Tuning a minibinder against a DUF4325 domain protein

The binder covers a mostly helical surface on a DUF4325 domain-containing protein from Prevotellaceae. Part of that surface is made of small residues such as serine, threonine and alanine, and part is an aromatic and aliphatic patch with charged residues nearby. Every structure and binding effect described here comes from computation, and none has been measured.

The target sequence, possibly one domain of the full protein: MATIKINDHITLNQGITSEEGEPIYKLIVDSLSKNEDVTLDFKDVTFLTTAFLNVVIGTLYKDYTSEQLQSKLHVQNINDETAARIKKVTTNAKAFYENEAKFNEAVDSSIYGNM

The starting minibinder, 77 residues long: SRRVRRRRRAFYRRAREINREHPGIGLVVLPLSEEDDDVDYVAVIRDGERRFFFFNLDLPNALLELELLVRELVRAR

Here is the predicted structure of the unmutated complex.
């Protein structure tokens, strides 16, 4: 069991940027690669963006199933607002990675075929 | 929802302005669902690399979060 204190990786008790989330994401993947449970501790965190949570949690759905993550990834010390944000991020990530090729084609069409 | 549609219009308008102000960012906004759904996402294109960020228009801070992401991307360039 590994415990990652979110507040150790951010400034001013706020998880704002995607860049701030990358070290946390890497620590989560390291623990999961060892088949270890991991807990994210949000104690004293006062503000979080969806972009931050997307990098930390959402990108995990690229390589791990929802069943794996529900079993191994745990969160502590979150309020109702943060719980709702995490649920939105996980729901969006599941939808995106289940259809990743479709979304990449739509982006390609937007850039190269039809501005 | 009428409130969500209004926020969606403002969000797309702002995304277009950002692309004009910062042409290197290449912001593409796509819905995650074809239904009248409250969830959108943003694909960010930098130097051929793609990163995907989700924005939830039923949450009150979607425009603020878009501005924060753009600020991060501009500073990283």
């Amino acid at each position: 069991m590994a415990t990652i204190k979110i507040n150790d990786h951010i400034t001013l008790n706020q998880g704002i940027t995607s860049e701030e989330g990358e070290p946390i994401y890497k620590l989560i993947v390291d623990s999961l690669s060892k088949n270890e449970d991991v807990t994210l501790d949000f104690k004293d965190v006062t503000f979080l963006t969806t972009a931050f949570l997307n990098v930390v949690i959402g990108t995990l759905y690229k390589d791990y199933t929802s069943e794996q993550l529900q079993s191994k990834l745990h969160v502590q010390n979150i309020n109702d607002e943060t719980a709702a944000r995490i649920k939105k991020v996980t729901t969006n990530a599941k939808a995106f990675y289940e259809n990743e090729a479709k979304f990449n084609e739509a982006v390609d069409s937007s850039i190269y075929g039809n501005m | 929802s009428r409130r969500v549609r209004r926020r969606r219009r403002a969000f797309y308008r702002r995304a277009r302005e950002i692309n004009r102000e910062h042409p290197g960012i290449g912001l593409v906004v796509l819905p995650l669902s074809e239904e009248d759904d409250d969830v959108d996402y943003v694909a960010v294109i930098r130097d051929g690399e793609r990163r995907f960020f989700f924005f939830n228009l039923d949450l009150p801070n979607a425009l603020l979060e878009l501005e924060l992401l753009v600020r991060e991307l501009v500073r990283a360039r």

The binder meets the target mainly through its first and third strands, its second helix and some loop residues. Each mutant is built on and compared with the incumbent, meaning the best design so far, which is initially the starting sequence.

The first mutant changes Pro31 to Ser, at a binder loop position that only grazes target Phe103. It ranks about the same and is not kept. Serine grazes the same residue, suggesting that the proline ring adds little there. Elsewhere, binder Phe53 stops resting against target Ser18.

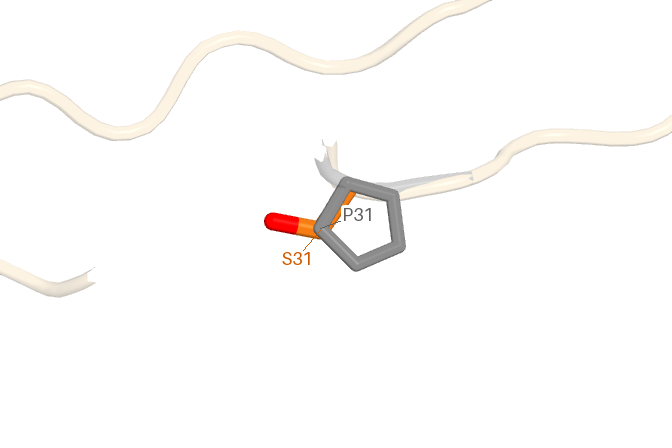
Pro31 to Ser, with the old side chain in gray and the new in orange; target residues, blue in close-ups, are too distant to appear here. Only one of the repeated predictions is pictured each time, with dashes for its possible hydrogen bonds; some don't hold up in repeat predictions, and the text doesn't count them.

Next come three changes in the third strand: Arg50 to Asn, Phe52 to Asn and Asn56 to Glu. Arg50 hydrogen-bonds to target Asn104, lies against Val107 and forms a salt bridge with Asp108. Phe52 touches target Phe96, while Asn56 touches target Lys88 and hydrogen-bonds to Asn92. Predicted binding is essentially unchanged, so the incumbent stays. Asn50 has no stable contact, Asn52 still meets target Phe96, and Glu56 takes over the salt bridge to target Lys88 from binder Asp58. Binder Arg46 now reaches target Val107 and Asp108, which may compensate for the missing arginine.

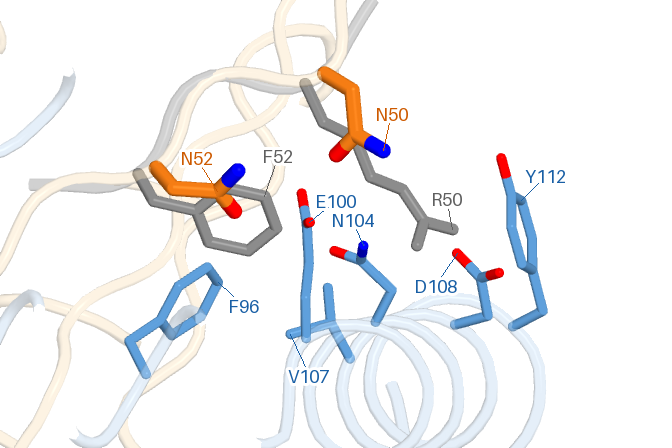
Phe52 to Asn and Arg50 to Asn, with target Phe96, Asn104, Val107 and Asp108.

Another mutant combines Arg51 to Ser, Asn56 to Gln and Leu59 to Glu. Arg51 hydrogen-bonds to target Ser18, Asn56 engages target Lys88 and Asn92, and the loop residue Leu59 brushes target Arg85. The result is a tie in silico, and the changes are dropped. Ser51 loses contact, Gln56 keeps only the packing with target Lys88, and Glu59 remains marginal. The lost hydrogen bonds seem dispensable in this combination.

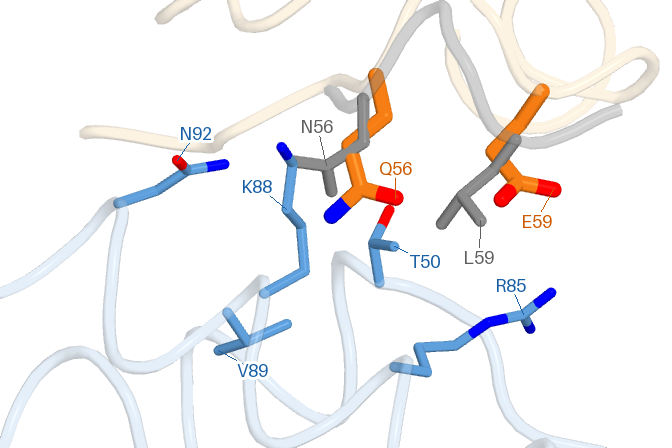
Asn56 to Gln and Leu59 to Glu, near target Arg85, Lys88 and Asn92.

Val39 to Phe, Phe52 to Ile and Asn56 to Glu are tried together. Val39, in the second strand, just reaches target Lys88, Phe52 rests on target Phe96, and Asn56 meets target Lys88 and Asn92. By the model, binding is about as likely as before, and the incumbent remains. Phe39 and Glu56 both lean on target Lys88. Ile52 preserves the contact with target Phe96 and adds a backbone hydrogen bond to target Asn54, so gains and losses may cancel.

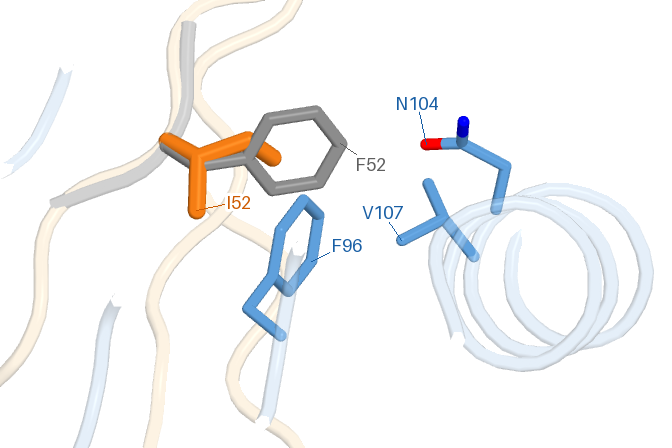
Phe52 to Ile, beside target Phe96, Asn104 and Val107.

Phe53 to Lys replaces a third-strand ring that sits against target Ser18 and Ala51. This mutant ranks worse. Lysine hydrogen-bonds to Ser18 but gives up the packing, while binder Glu65 loses its salt bridge to target Arg85 and binder Glu72 loses a hydrogen bond to target Ser18. A flexible, charged chain probably covers these small residues less well than a flat ring.

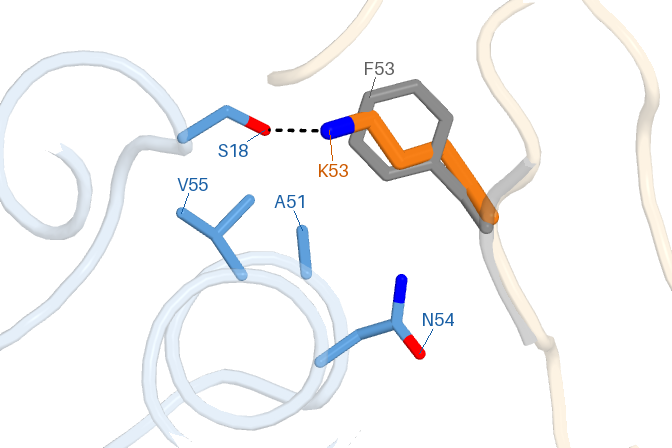
Phe53 to Lys, with target Ser18, Ala51, Asn54 and Val55.

In the second helix, Leu68 to Phe enlarges a residue that skims target Ile16 and Thr49. The ranking holds level, and leucine stays. The ring does settle against Ile16, but that extra contact brings no evident benefit.

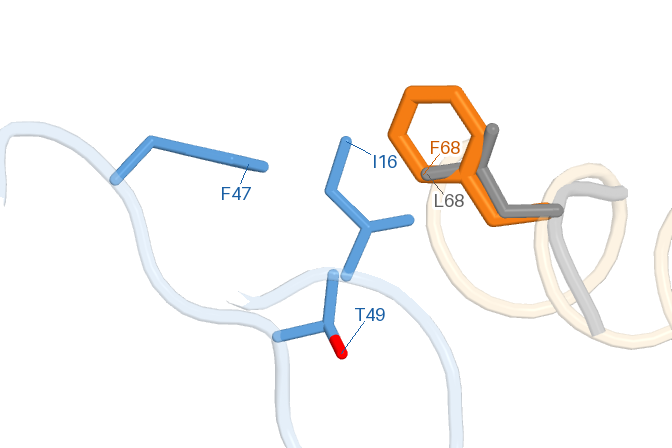
Leu68 to Phe, near target Ile16, Phe47 and Thr49.

Phe53 to Arg again replaces the ring lying on target Ser18 and Ala51. It is predicted to diminish binding. Arginine makes only glancing contact with target Ser18 and Val55, and binder Glu72 again loses a hydrogen bond to Ser18. Binder Val39 gains packing with target Asn92, and binder Arg75 a salt bridge with target Glu19, apparently without making up the loss. Both replacements suggest that this spot prefers a hydrophobic ring to a long cation.

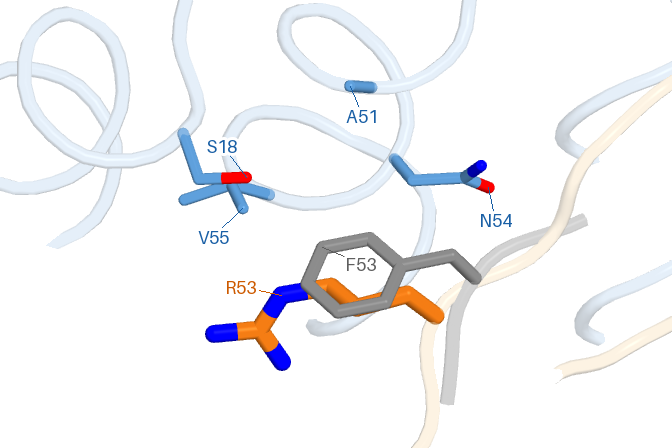
Phe53 to Arg, with target Ser18, Ala51, Asn54 and Val55.

Leu30 to Phe alters a first-strand residue in contact with target Ala106. It performs on a par with the incumbent in silico and is set aside. The ring lies on target Phe103 and Val107 instead, and binder Phe52 also picks up Val107. This looks like an exchange of comparable hydrophobic contacts.

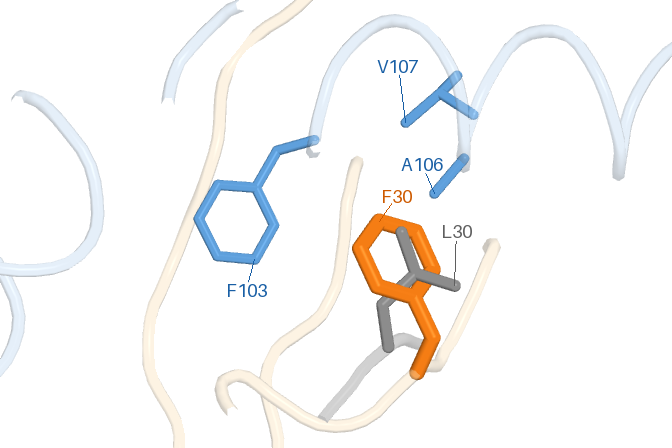
Leu30 to Phe, alongside target Phe103, Ala106 and Val107.

Val39 to Tyr puts a polar ring where valine lightly touches target Lys88. The prediction hardly moves, so valine remains. Tyrosine finds no lasting partner on the target, which probably explains the indifference.

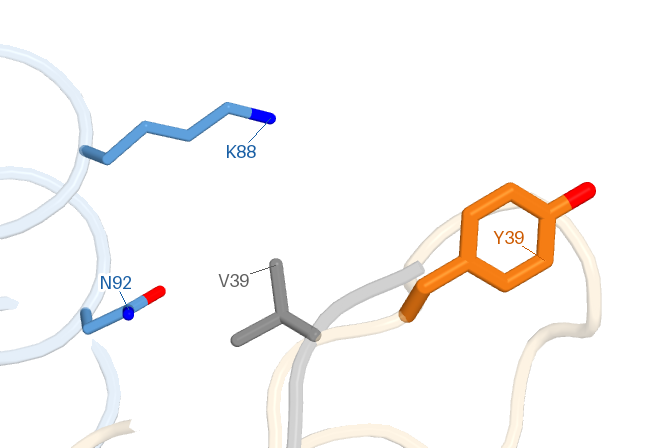
Val39 to Tyr, near target Lys88 and Asn92.

The next mutant carries Leu32 to Glu, Arg50 to Leu and Asp58 to Phe. Leu32 reaches from a loop to target Asn92, Phe96 and Phe103. Arg50 engages target Asn104, Val107 and Asp108, and the loop residue Asp58 pairs with target Lys88. By the model, this design is far less likely to bind. It cannot be placed reliably on the target, so there are no new contacts to read. Putting a charge against aromatic rings while removing salt bridges is a plausible cause, but no single change can be blamed.

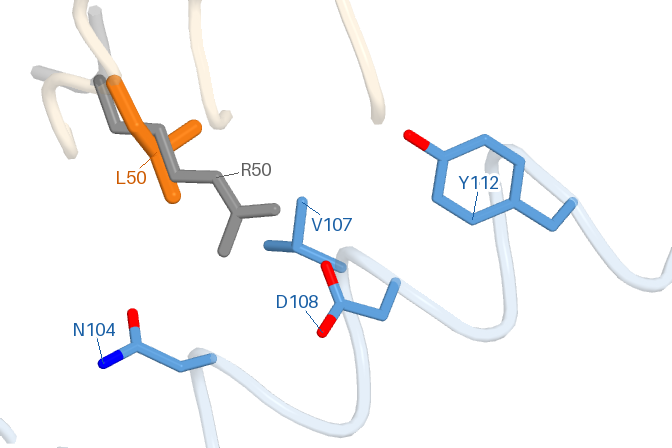
Arg50 to Leu, with target Asn104, Val107, Asp108 and Tyr112.

Glu72 to His changes a second-helix residue that lies against target Thr17 and Ser18, close to the like charge of target Glu19. It hydrogen-bonds to the Ser18 side chain and the backbone of Ser18 and Glu19. The mutant underperforms in silico. Histidine touches and hydrogen-bonds to Glu19 alone. The carboxylate's ability to accept backbone hydrogen bonds probably outweighs the nearby repulsion.

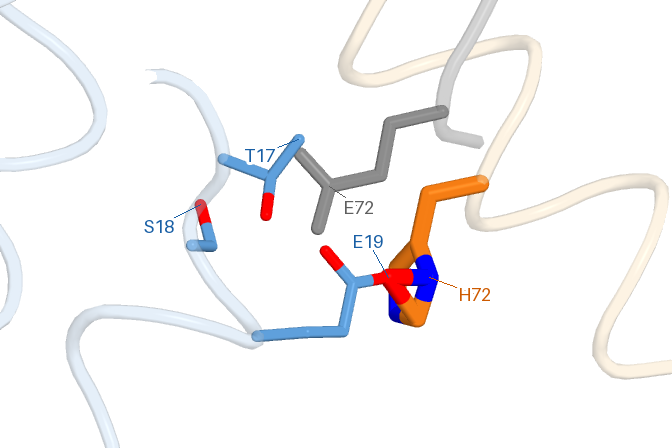
Glu72 to His, facing target Thr17, Ser18 and Glu19.

Val39 to Pro returns to the position that grazes target Lys88. It ranks level with the starting design, which is still the incumbent. Proline has no persistent target contact, consistent with a peripheral, tolerant position.

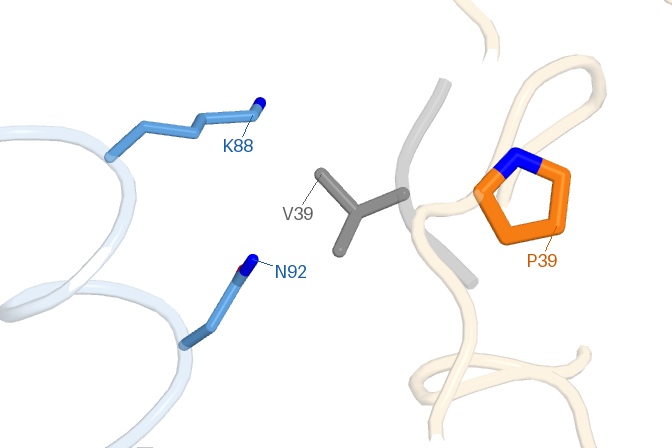
Val39 to Pro, near target Lys88 and Asn92.

Phe54 to Pro replaces a third-strand ring that contacts target Asn54, Asn92, Ala93 and Phe96. The change is predicted to boost binding, and this mutant becomes the incumbent. Proline sits against target Thr50 and Asn54. Binder Leu30, Leu32 and Val39 gain packing with target Phe103, Ala95 and Asn92, respectively, although binder Phe53 loses target Ala51. The smaller, more rigid residue may let neighboring parts of the binder settle closer.

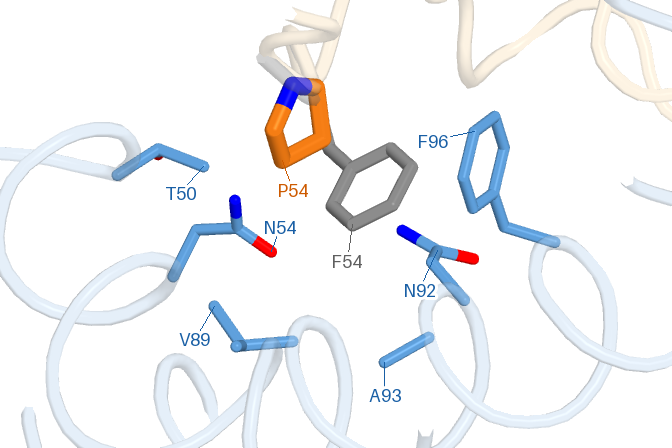
Phe54 to Pro, among target Thr50, Asn54, Asn92, Ala93 and Phe96.

On that background come Asp38 to Asn, Ile45 to Met and Phe52 to Ala. The loop residue Asp38 brushes target Lys88, Ile45 in the second strand rests on target Val107, and Phe52 now spans target Phe96, Phe103, Asn104 and Val107. The mutant ranks far worse and is discarded. No dependable bound arrangement emerges. Alanine may leave the hydrophobic patch uncovered, but its effect is not isolated, and Asn and Ile were tolerated at this position in earlier combinations.

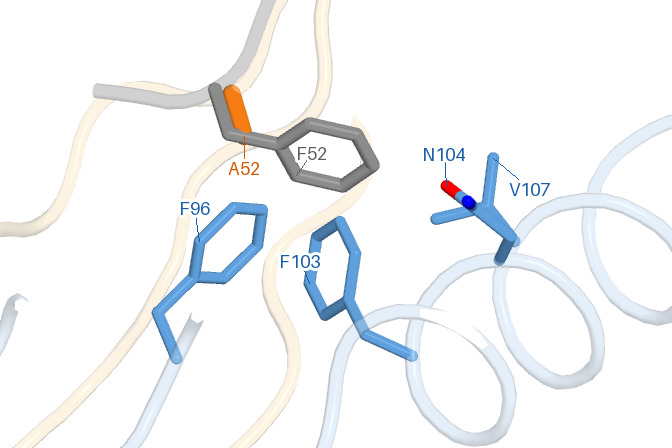
Phe52 to Ala, with target Phe96, Phe103, Asn104 and Val107.

Arg7 to Val changes a first-helix residue with no stable target contact. It outperforms the incumbent in silico and is carried forward with Pro54. Valine makes no stable contact either, so the interface contacts do not explain the gain.

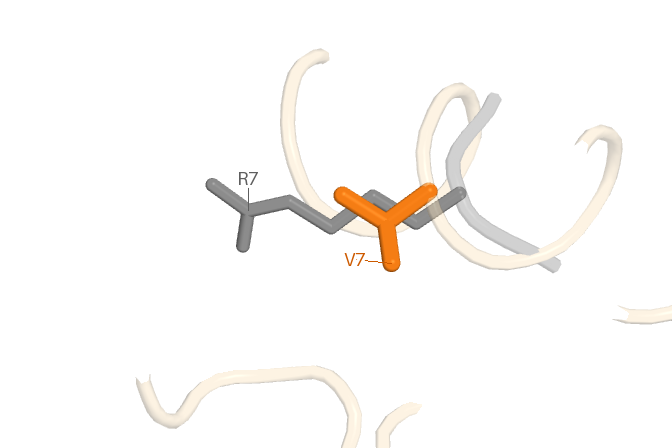
Arg7 to Val, with no target residue near enough to show.

Asp40 to Val, Glu49 to Arg and Phe55 to Tyr are then added together. The first lies in the second strand and the others in the third, and none of the old residues consistently touches the target. This mutant ranks better and becomes the incumbent. Val40 and Arg49 still lack stable contacts, and Tyr55 just reaches target Ala51. Binder Tyr41 gains target Phe103, Pro54 trades target Thr50 for Asn92, and binder Leu32 lets go of Asn92. A subtle reseating may be responsible, though the credit cannot be divided among the changes.

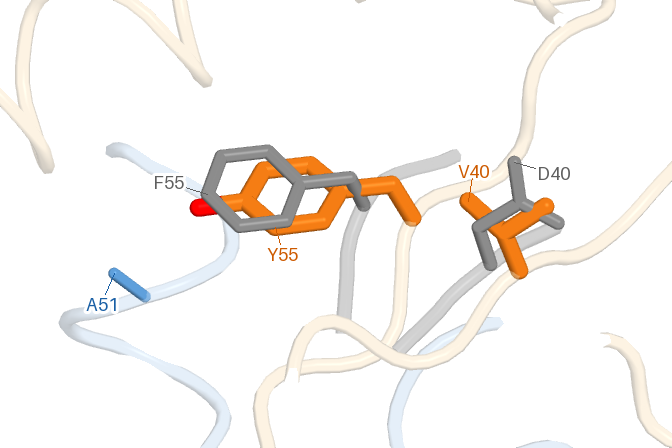
Phe55 to Tyr and Asp40 to Val, with target Ala51.

That mutant is the best overall, carrying Arg7 to Val, Asp40 to Val, Glu49 to Arg, Phe54 to Pro and Phe55 to Tyr. It ranks far better than the start, and its interface is predicted with confidence.

Its sequence: SRRVRRVRRAFYRRAREINREHPGIGLVVLPLSEEDDDVVYVAVIRDGRRRFFPYNLDLPNALLELELLVRELVRAR

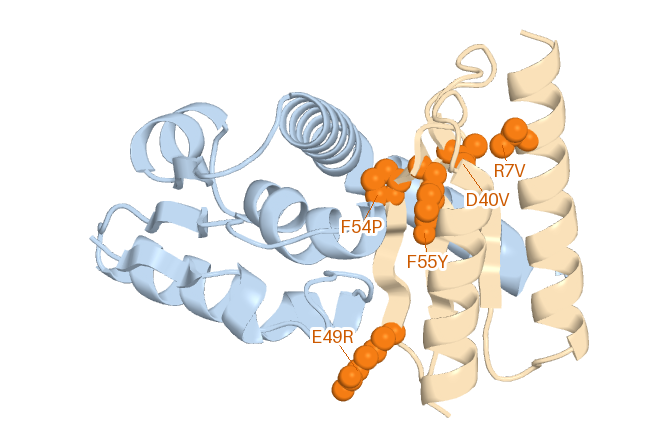
The final complex, with the target in pale blue, the binder in pale orange and side chains that differ from the start as orange spheres.

For this target, the predictions favor hydrophobic cover from target Phe96 to Ser110, supplied by binder Val28, Leu30, Leu32, Tyr41, Ile45 and Phe52. In the third strand, they favor phenylalanine at position 53, over target Ser18 and Ala51, followed by a compact proline at 54. The favored design also keeps two helix carboxylates that hydrogen-bond to the target backbone: Glu72 at target Ser18 and Glu19, and Glu65, never varied, at target Thr50, with a salt bridge to Arg85. Binder Arg50, Arg51 and Asn56 add polar contacts but appear replaceable in some combinations.

The predictions argue against lysine or arginine at binder position 53 and histidine at 72. They also disfavor combinations that charge position 32 while stripping salt bridges, or that cut position 52 to alanine alongside changes at 38 and 45. Extra aromatic bulk at 30, 39 or 68 brings no predicted advantage.